# Side-chain replacements in a minibinder against a CGGC domain-containing protein

Target, a CGGC domain-containing protein (possibly a single domain of it): MNSKTKIGIIICDRYRRCAGGKCFRAMKSKEGAFSRYTDTELELVGFTSCDGCPGGNIEYAGEEMVRNGAEVIHLATGLVVGYPPCPHINTFKTFLEKRYQLTVVVGTHPIPKKYLDMHTDLGTWENPDWKPLVAPTMSDEATRASYN

Starting minibinder, 86 residues: GDDEFFRFAKRVIKKFSPEEREEFKKMVKFNLMAFERGVSDAKIDAVGTLEYFMRDPISKETERELESMSKEEVLRLLEKLEKYLQ

A model of the two together, with the target as the first chain:
């Protein structure tokens, strides 16, 4: 890596009041989906929301993040662990990848243990299509608990 | 407060398709679980999700009313919605 890996983060608008909290902590500690970055420092070059379903801000967000040198865009964990889980995640991922030739990662912070337990109780992620979307942020139980 | 928003929500819910109604019912149950289990962000998560489901007729005034509710008022709202949706 030259100096830093430049990343963007896009969150679900339903959770825009989070102040970036868990995403920022996971980025600094390289937890959850950020565990992929073992030998590089991270530089956040954009942080924004989808601006509400069906995600009208994704194109503008992608354009600005690329302009600022983003190499990877992370679609935040709230898209997966919120209720309902966002049905547009794969559309966002595919659009950004094809339009900007970017790496797009589903996930930021680890899935909080309390949210994993609630989704398990409701059977929300039983459809196997969710397996690749939850896997990057599953982490171990202690890590999930630290994000409650 | 929660009684006023509940009356608004009932009007919106009456326009839901059966599928939207089921998703909303599950959302209410999910957010009640978050309160019961002590999720730190339970109130703001519930507010954001309620705004999402109510978005098509919700006015800025009604949005601000929901956002100004205490944690206890939001919990009471979710409990009333749960009963109504049974």

The target site combined a largely hydrophobic helical face (Tyr115, Met118, His119 and Leu122, edged by Lys114 and Asp121), a loop presenting Tyr83 and Pro84, and an arginine-rich loop spanning Asp13 to Arg17. Binder helix 2 lay against the target's helical face and Tyr83, while helices 3 and 4 reached the arginine-rich loop.

All structures and binding outcomes here were computed, and none was checked by experiment. Each variant was built on and ranked against the baseline, the best design up to that point. Residues belong to the binder unless assigned to the target.

## 1. Positions 30 and 52

Phe30 to Trp with Tyr52 to Asp gave a predicted loss. Tryptophan kept phenylalanine's partners, but Asp52 gave up packing against target Arg14 and Cys53 and placed a negative charge near target Asp13, a plausible penalty. Met27, Ile44 and Phe53 also lost contacts.

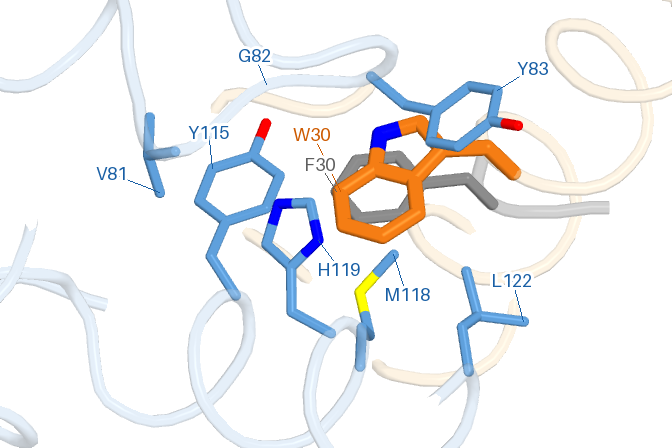
Phe30 to Trp near target Tyr83, Met118 and Leu122, with the old side chain gray, the new one orange and target residues blue. Throughout, dashed lines are the polar contacts of just the one model drawn; a bond that most other predictions lack is treated as absent in the text.

## 2. Positions 23 and 40

Glu23 to Asp with Ser40 to Asn was strongly disfavored by the calculation, which found no reliable binding mode. Glu23 had hydrogen-bonded to target Tyr83, whereas Ser40 only grazed target Asn148. The shorter aspartate may have fallen out of reach, although neither replacement was tested alone.

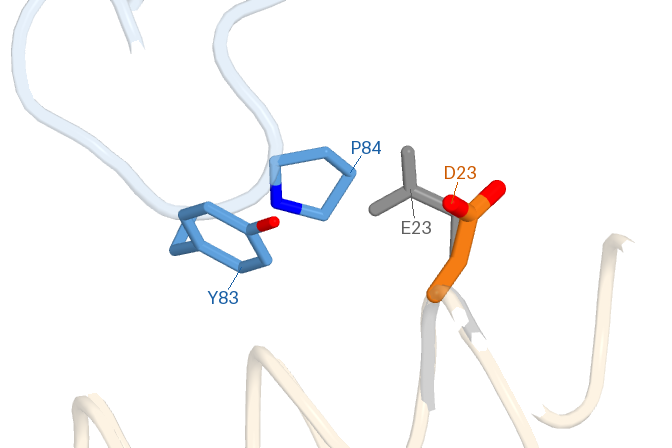
Glu23 to Asp, overlaid on the baseline pose beside target Tyr83 and Pro84.

## 3. Positions 37 and 41

With Arg37 to Val and Asp41 to Leu, computed binding went down sharply, and the binder's placement became uncertain. Arg37 had contacted target Lys114 and Met118 and formed a salt bridge with target Asp121; Asp41 had paired with target Lys22. Neither hydrophobic replacement could supply those charges.

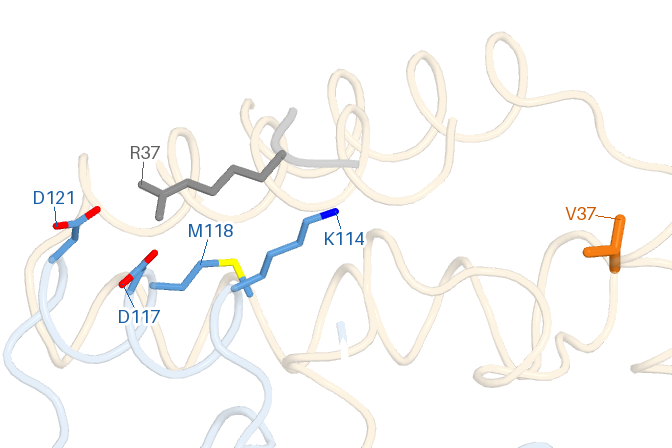
Arg37 to Val, overlaid on the baseline pose near target Lys114, Met118 and Asp121.

## 4. Positions 26 and 30

Lys26 to Phe with Phe30 to His was predicted to diminish binding greatly, leaving no dependable complex. Lys26 had rested against target Tyr83, and Phe30 had spanned that residue and the target's helical face. A smaller, more polar histidine probably suited this hydrophobic setting poorly, though Phe26 may have contributed.

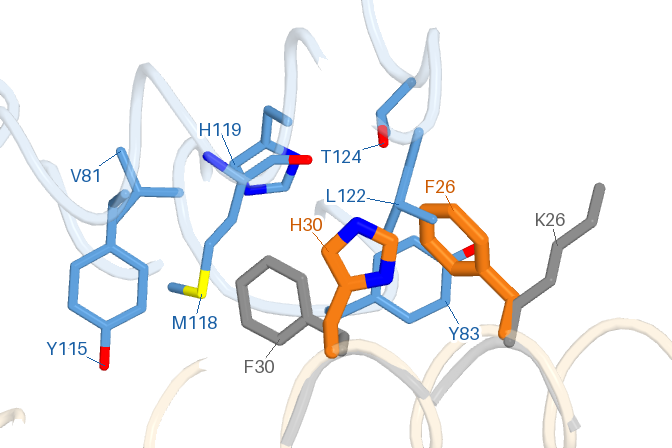
Phe30 to His and Lys26 to Phe, overlaid on the baseline pose near target Tyr83, Met118 and Leu122.

## 5. Positions 37 and 45

Arg37 to Met with Asp45 to Pro produced a large predicted loss and an unresolved interface. Methionine could not keep the salt bridge to target Asp121, nor proline the hydrogen bond from Asp45 to target Tyr115. Lacking a backbone amide hydrogen, proline may also have disturbed helix 3.

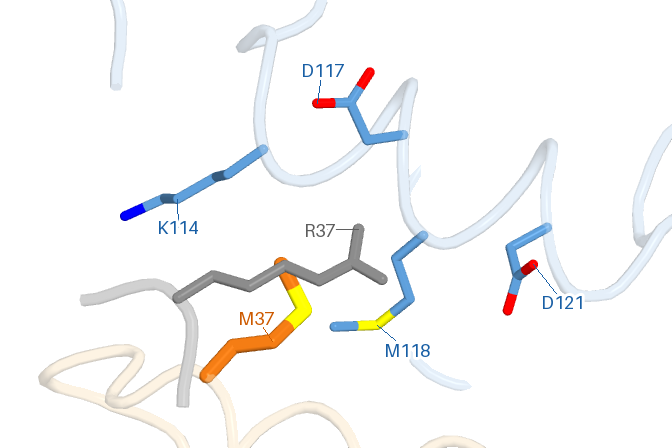
Arg37 to Met beside target Lys114, Met118 and Asp121.

## 6. Positions 29 and 39

Lys29 to Met with Val39 to Leu sent computed binding far down. Lys29 had lain against target Leu122, and Val39, in a loop, against target Lys114 and Tyr115. Both replacements could in principle make similar contacts, and without a trustworthy model of the complex the loss remained unexplained.

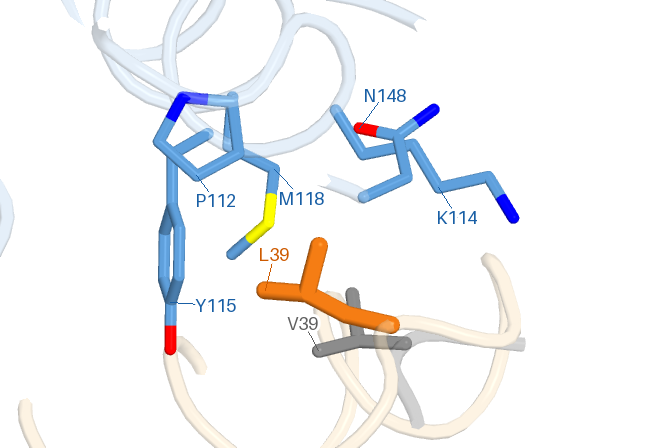
Val39 to Leu beside target Lys114, Tyr115 and Met118.

## 7. Positions 33 and 37

Met33 to Asn with Arg37 to Ile left predicted binding about unchanged, and the baseline was kept. Asn33 retained target Met118 but lost target Asp121 and Leu122, while Ile37 touched only target Lys114. Ile44 also left target Arg17. The Arg37 salt bridge thus appeared dispensable, making its removal an insufficient explanation for variants 3 and 5.

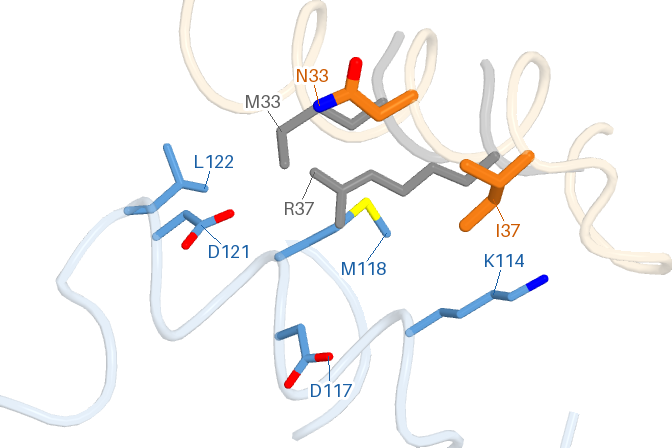
Arg37 to Ile and Met33 to Asn near target Lys114, Met118, Asp121 and Leu122.

## 8. Positions 30 and 67

Phe30 to Arg with Glu67 to Lys was heavily disfavored by the calculation, with no credible docking. Arginine put a charge where Phe30 had made hydrophobic contacts, and lysine reversed the helix 4 charge that had paired with target Arg17. Either could have been costly.

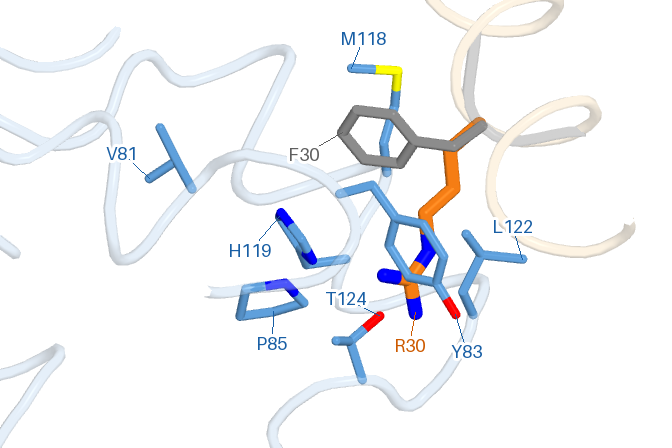
Phe30 to Arg, overlaid on the baseline pose near target Tyr83, Met118 and His119.

## 9. Positions 23 and 38

Glu23 to Pro with Gly38 to Tyr brought a large predicted loss, and the binder could not be reliably placed. Proline removed the side chain that hydrogen-bonded to target Tyr83. Gly38 had made a backbone hydrogen bond with target Lys114, and its loop may have needed a conformation less accessible to tyrosine.

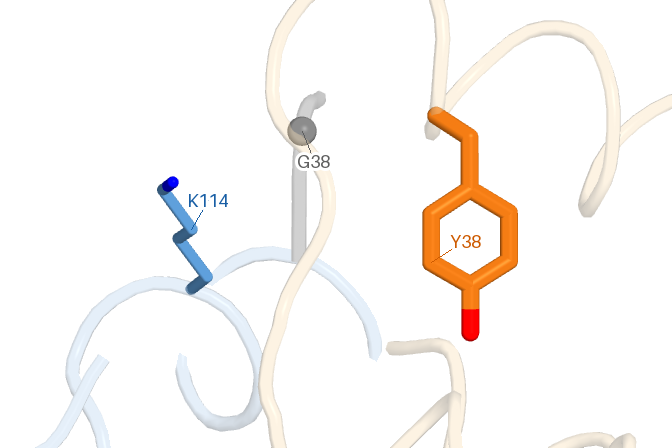
Gly38 to Tyr, overlaid on the baseline pose beside target Lys114.

## 10. Positions 27 and 41

Met27 to Ala with Asp41 to Pro was predicted to boost binding greatly, and both replacements entered the baseline. Ala27 still met target Tyr83, while Pro41 gave up the salt bridge to target Lys22 and only brushed target Tyr115. Phe30 gained contact with target Gly82, and Glu67 a salt bridge to target Arg16. Alanine may have let helix 2 settle closer, and proline may have stiffened its loop, but their contributions were not separated.

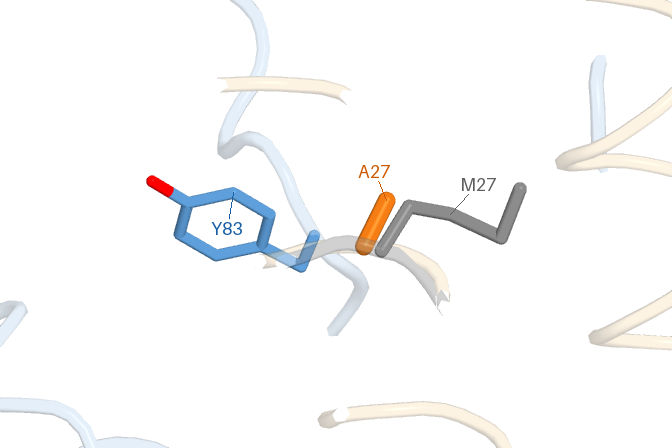
Met27 to Ala beside target Tyr83.

## 11. Positions 27 and 39

With Ala27 to Met and Val39 to Ile, computed binding went down. The restored methionine scarcely met target Tyr83. Ile39 added contact with target Met118, but Arg37 and Gly38 lost their backbone hydrogen bonds with target Lys114, and Glu63 its salt bridge to target Arg16. Extra bulk at either position may have shifted the binder.

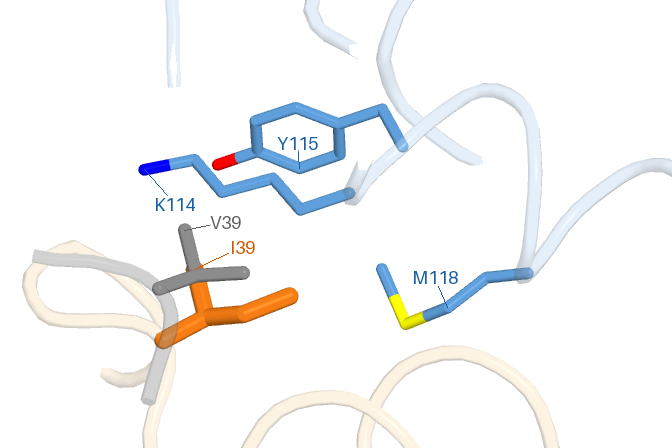
Val39 to Ile beside target Lys114, Tyr115 and Met118.

## 12. Positions 27 and 45

Ala27 to Met with Asp45 to Glu was disfavored by the calculation. Met27 kept contact with target Tyr83, and Glu45 hydrogen-bonded to target Tyr15 as well as Tyr115, so the contacts did not explain the loss. Methionine was shared with variant 11, suggesting, without proving, a preference for alanine.

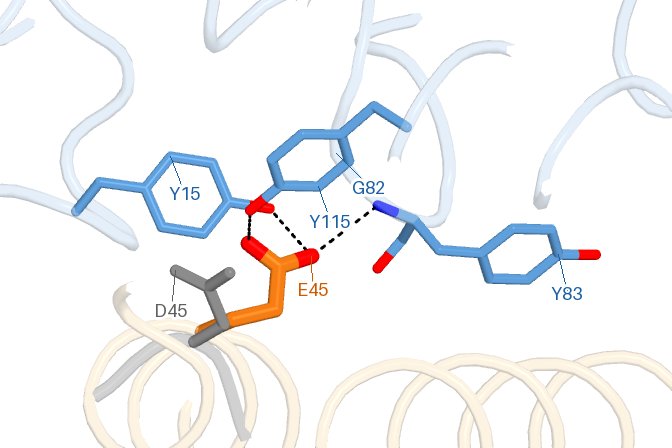
Asp45 to Glu near target Tyr15, Tyr83 and Tyr115.

## 13. Positions 23 and 52

Glu23 to Tyr with Tyr52 to Trp was predicted to diminish binding severely, and no well-defined complex emerged. Glu23 had hydrogen-bonded to target Tyr83, and Tyr52 had lain against target Arg14, Cys53 and Pro84. Loss of the carboxylate, or added bulk at either site, could have been responsible.

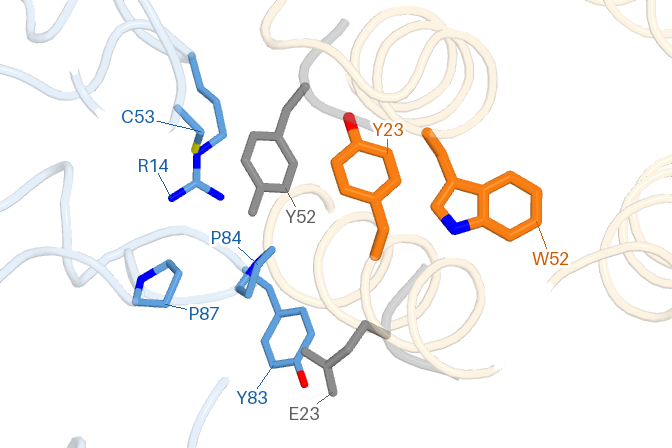
Tyr52 to Trp and Glu23 to Tyr, overlaid on the baseline pose near target Cys53, Tyr83 and Pro84.

## 14. Positions 29 and 30

Lys29 to Leu with Phe30 to Leu gave a large predicted loss, with the binding geometry left in doubt. Both original residues had touched target Leu122, and Phe30 also reached target Gly82, Tyr83, Tyr115, Met118 and His119. Leucine's hydrophobicity may have been no substitute for a broad aromatic ring, although position 29 could also have mattered.

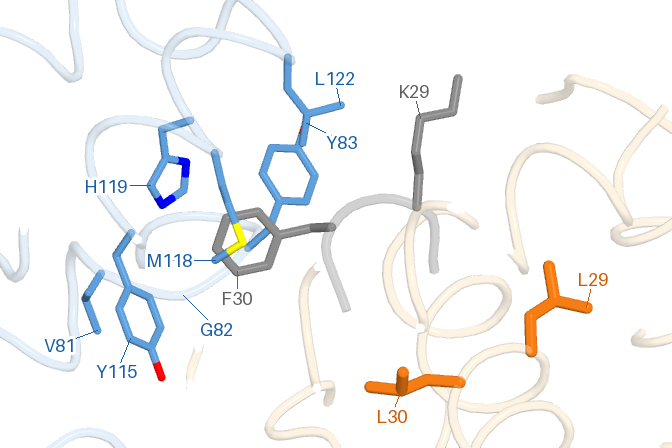
Phe30 to Leu and Lys29 to Leu, overlaid on the baseline pose near target Tyr83, Met118 and Leu122.

## 15. Positions 37 and 65

After Arg37 to Leu and Glu65 to Ile, computed binding fell steeply and no convincing arrangement remained. Leucine could not pair with target Asp121, but neither could the isoleucine tolerated in variant 7, and Glu65 in helix 4 had no persistent target contact. The contacts offered no clear explanation.

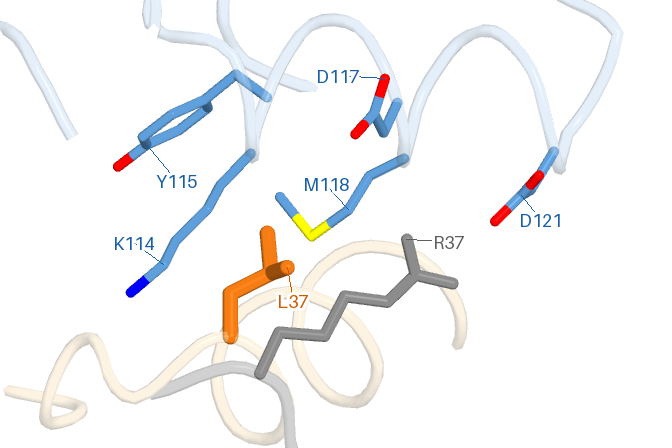
Arg37 to Leu, overlaid on the baseline pose near target Lys114, Met118 and Asp121.

## 16. Positions 48 and 55

Gly48 to Glu with Arg55 to Ile, both in helix 3, was predicted to diminish binding. Where glycine had hardly reached the target, Glu48 lay against target Arg14 and formed salt bridges with target Arg16 and Arg17. Position 55 made no lasting contact in either form. However, the backbone hydrogen bonds with target Lys114 disappeared, as did Asp45 packing against target Tyr15, so the new pairings may have come at the expense of fit elsewhere.

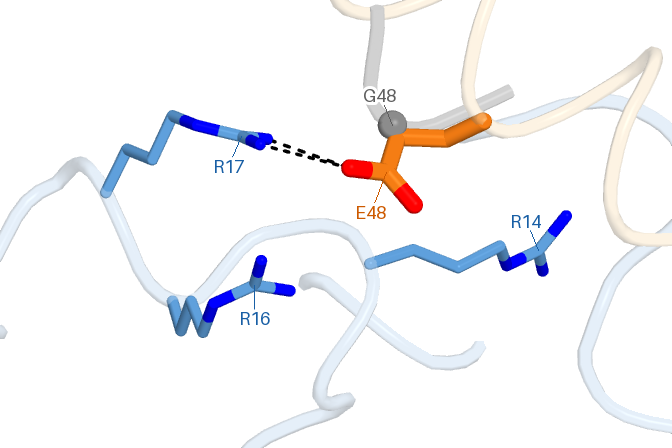
Gly48 to Glu beside target Arg14, Arg16 and Arg17.

## 17. Positions 49 and 51

Thr49 to Ser with Glu51 to Arg yielded a predicted gain, and both were carried forward. Thr49 had only skimmed target Tyr15 and Tyr83, whereas the smaller serine hydrogen-bonded to the backbone of target Tyr83. Arg51 exchanged salt bridges with target Arg16 and Arg17 for one with target Asp13, despite lying near the positive target Arg16.

Ile44, Asp45 and Tyr52 gained packing against target Tyr15, Tyr115 and Pro87, respectively. Tyr52 left target Arg14, and the backbone hydrogen bonds with target Lys114 were lost. Together, the replacements may have seated helix 3 more favorably.

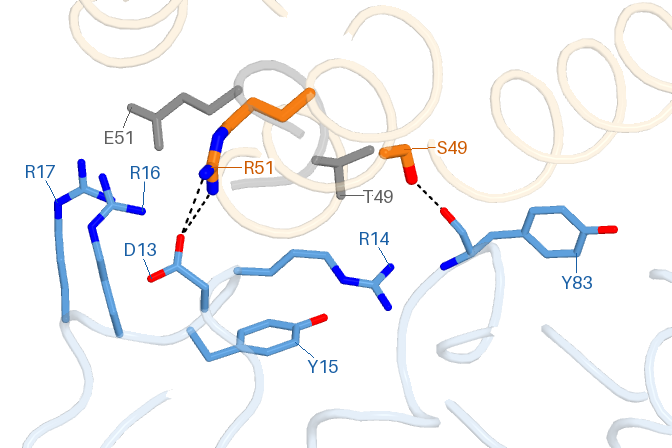
Glu51 to Arg and Thr49 to Ser near target Asp13, Arg16, Arg17 and Tyr83.

## 18. Positions 44 and 52

Ile44 to Val with Tyr52 to Trp was essentially neutral in the calculation and was not adopted. Val44 kept contact with target Tyr15, and Trp52 with target Cys53, Pro84 and Pro87. This tolerance of tryptophan pointed to position 23 as the likelier problem in variant 13, although the baselines differed.

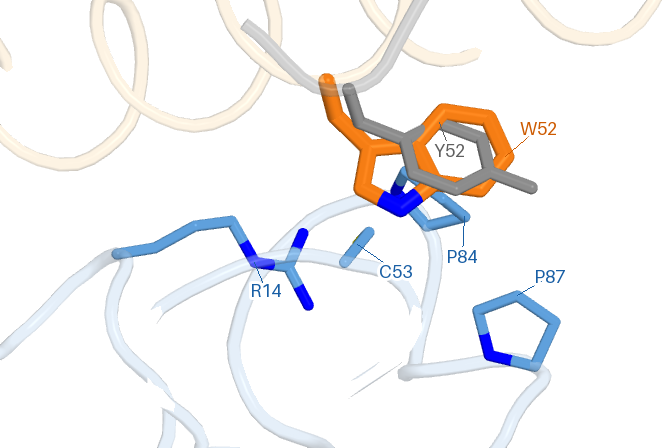
Tyr52 to Trp near target Arg14, Cys53, Pro84 and Pro87.

## The highest-ranked design

Variant 17 ranked highest overall: GDDEFFRFAKRVIKKFSPEEREEFKKAVKFNLMAFERGVSPAKIDAVGSLRYFMRDPISKETERELESMSKEEVLRLLEKLEKYLQ

It carried Met27 to Ala, Asp41 to Pro, Thr49 to Ser and Glu51 to Arg, giving a large predicted gain over the start and a confidently modelled interface.

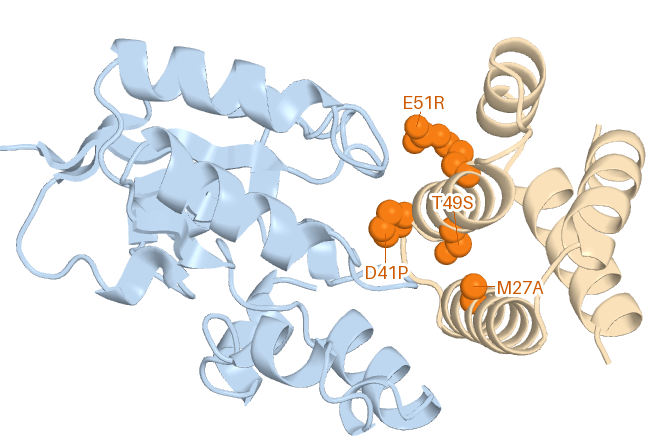
The final complex, with the target pale blue, the binder pale orange and side chains differing from the start as orange spheres.

## What the target wanted from a binder

Because replacements came in pairs, single-position preferences remained inferences. On helix 2, the predictions favored an aromatic Phe30 between target Tyr83 and the helical face. Around target Tyr83, they favored a hydrogen-bonding Glu23, packing from Lys26 and a small Ala27. Lys29, Met33, Ala34, Arg37 and the loop residue Val39 covered the target's Met118 and Leu122 patch, with Pro41 nearby in the binder loop.

On helix 3, the predictions favored an aliphatic residue at 44 against target Tyr15, Asp45 bonding to target Tyr15 and Tyr115, and a small hydroxyl side chain at 49 for the target Tyr83 backbone. Aromatic residues at 52 and 53 covered target Pro84. The charged loop accepted both signs, with Arg51 facing target Asp13 and Glu67 of helix 4 facing target Arg16 and Arg17.

The calculation disfavored variants containing His, Arg or Leu at 30, any tested replacement of Glu23, Lys29 or Val39, restored Met27, proline at helical positions 23 or 45, Asp52 or Lys67. Extra salt bridges or hydrogen bonds did not guarantee a predicted gain, which appeared to depend more on the fit of the whole interface.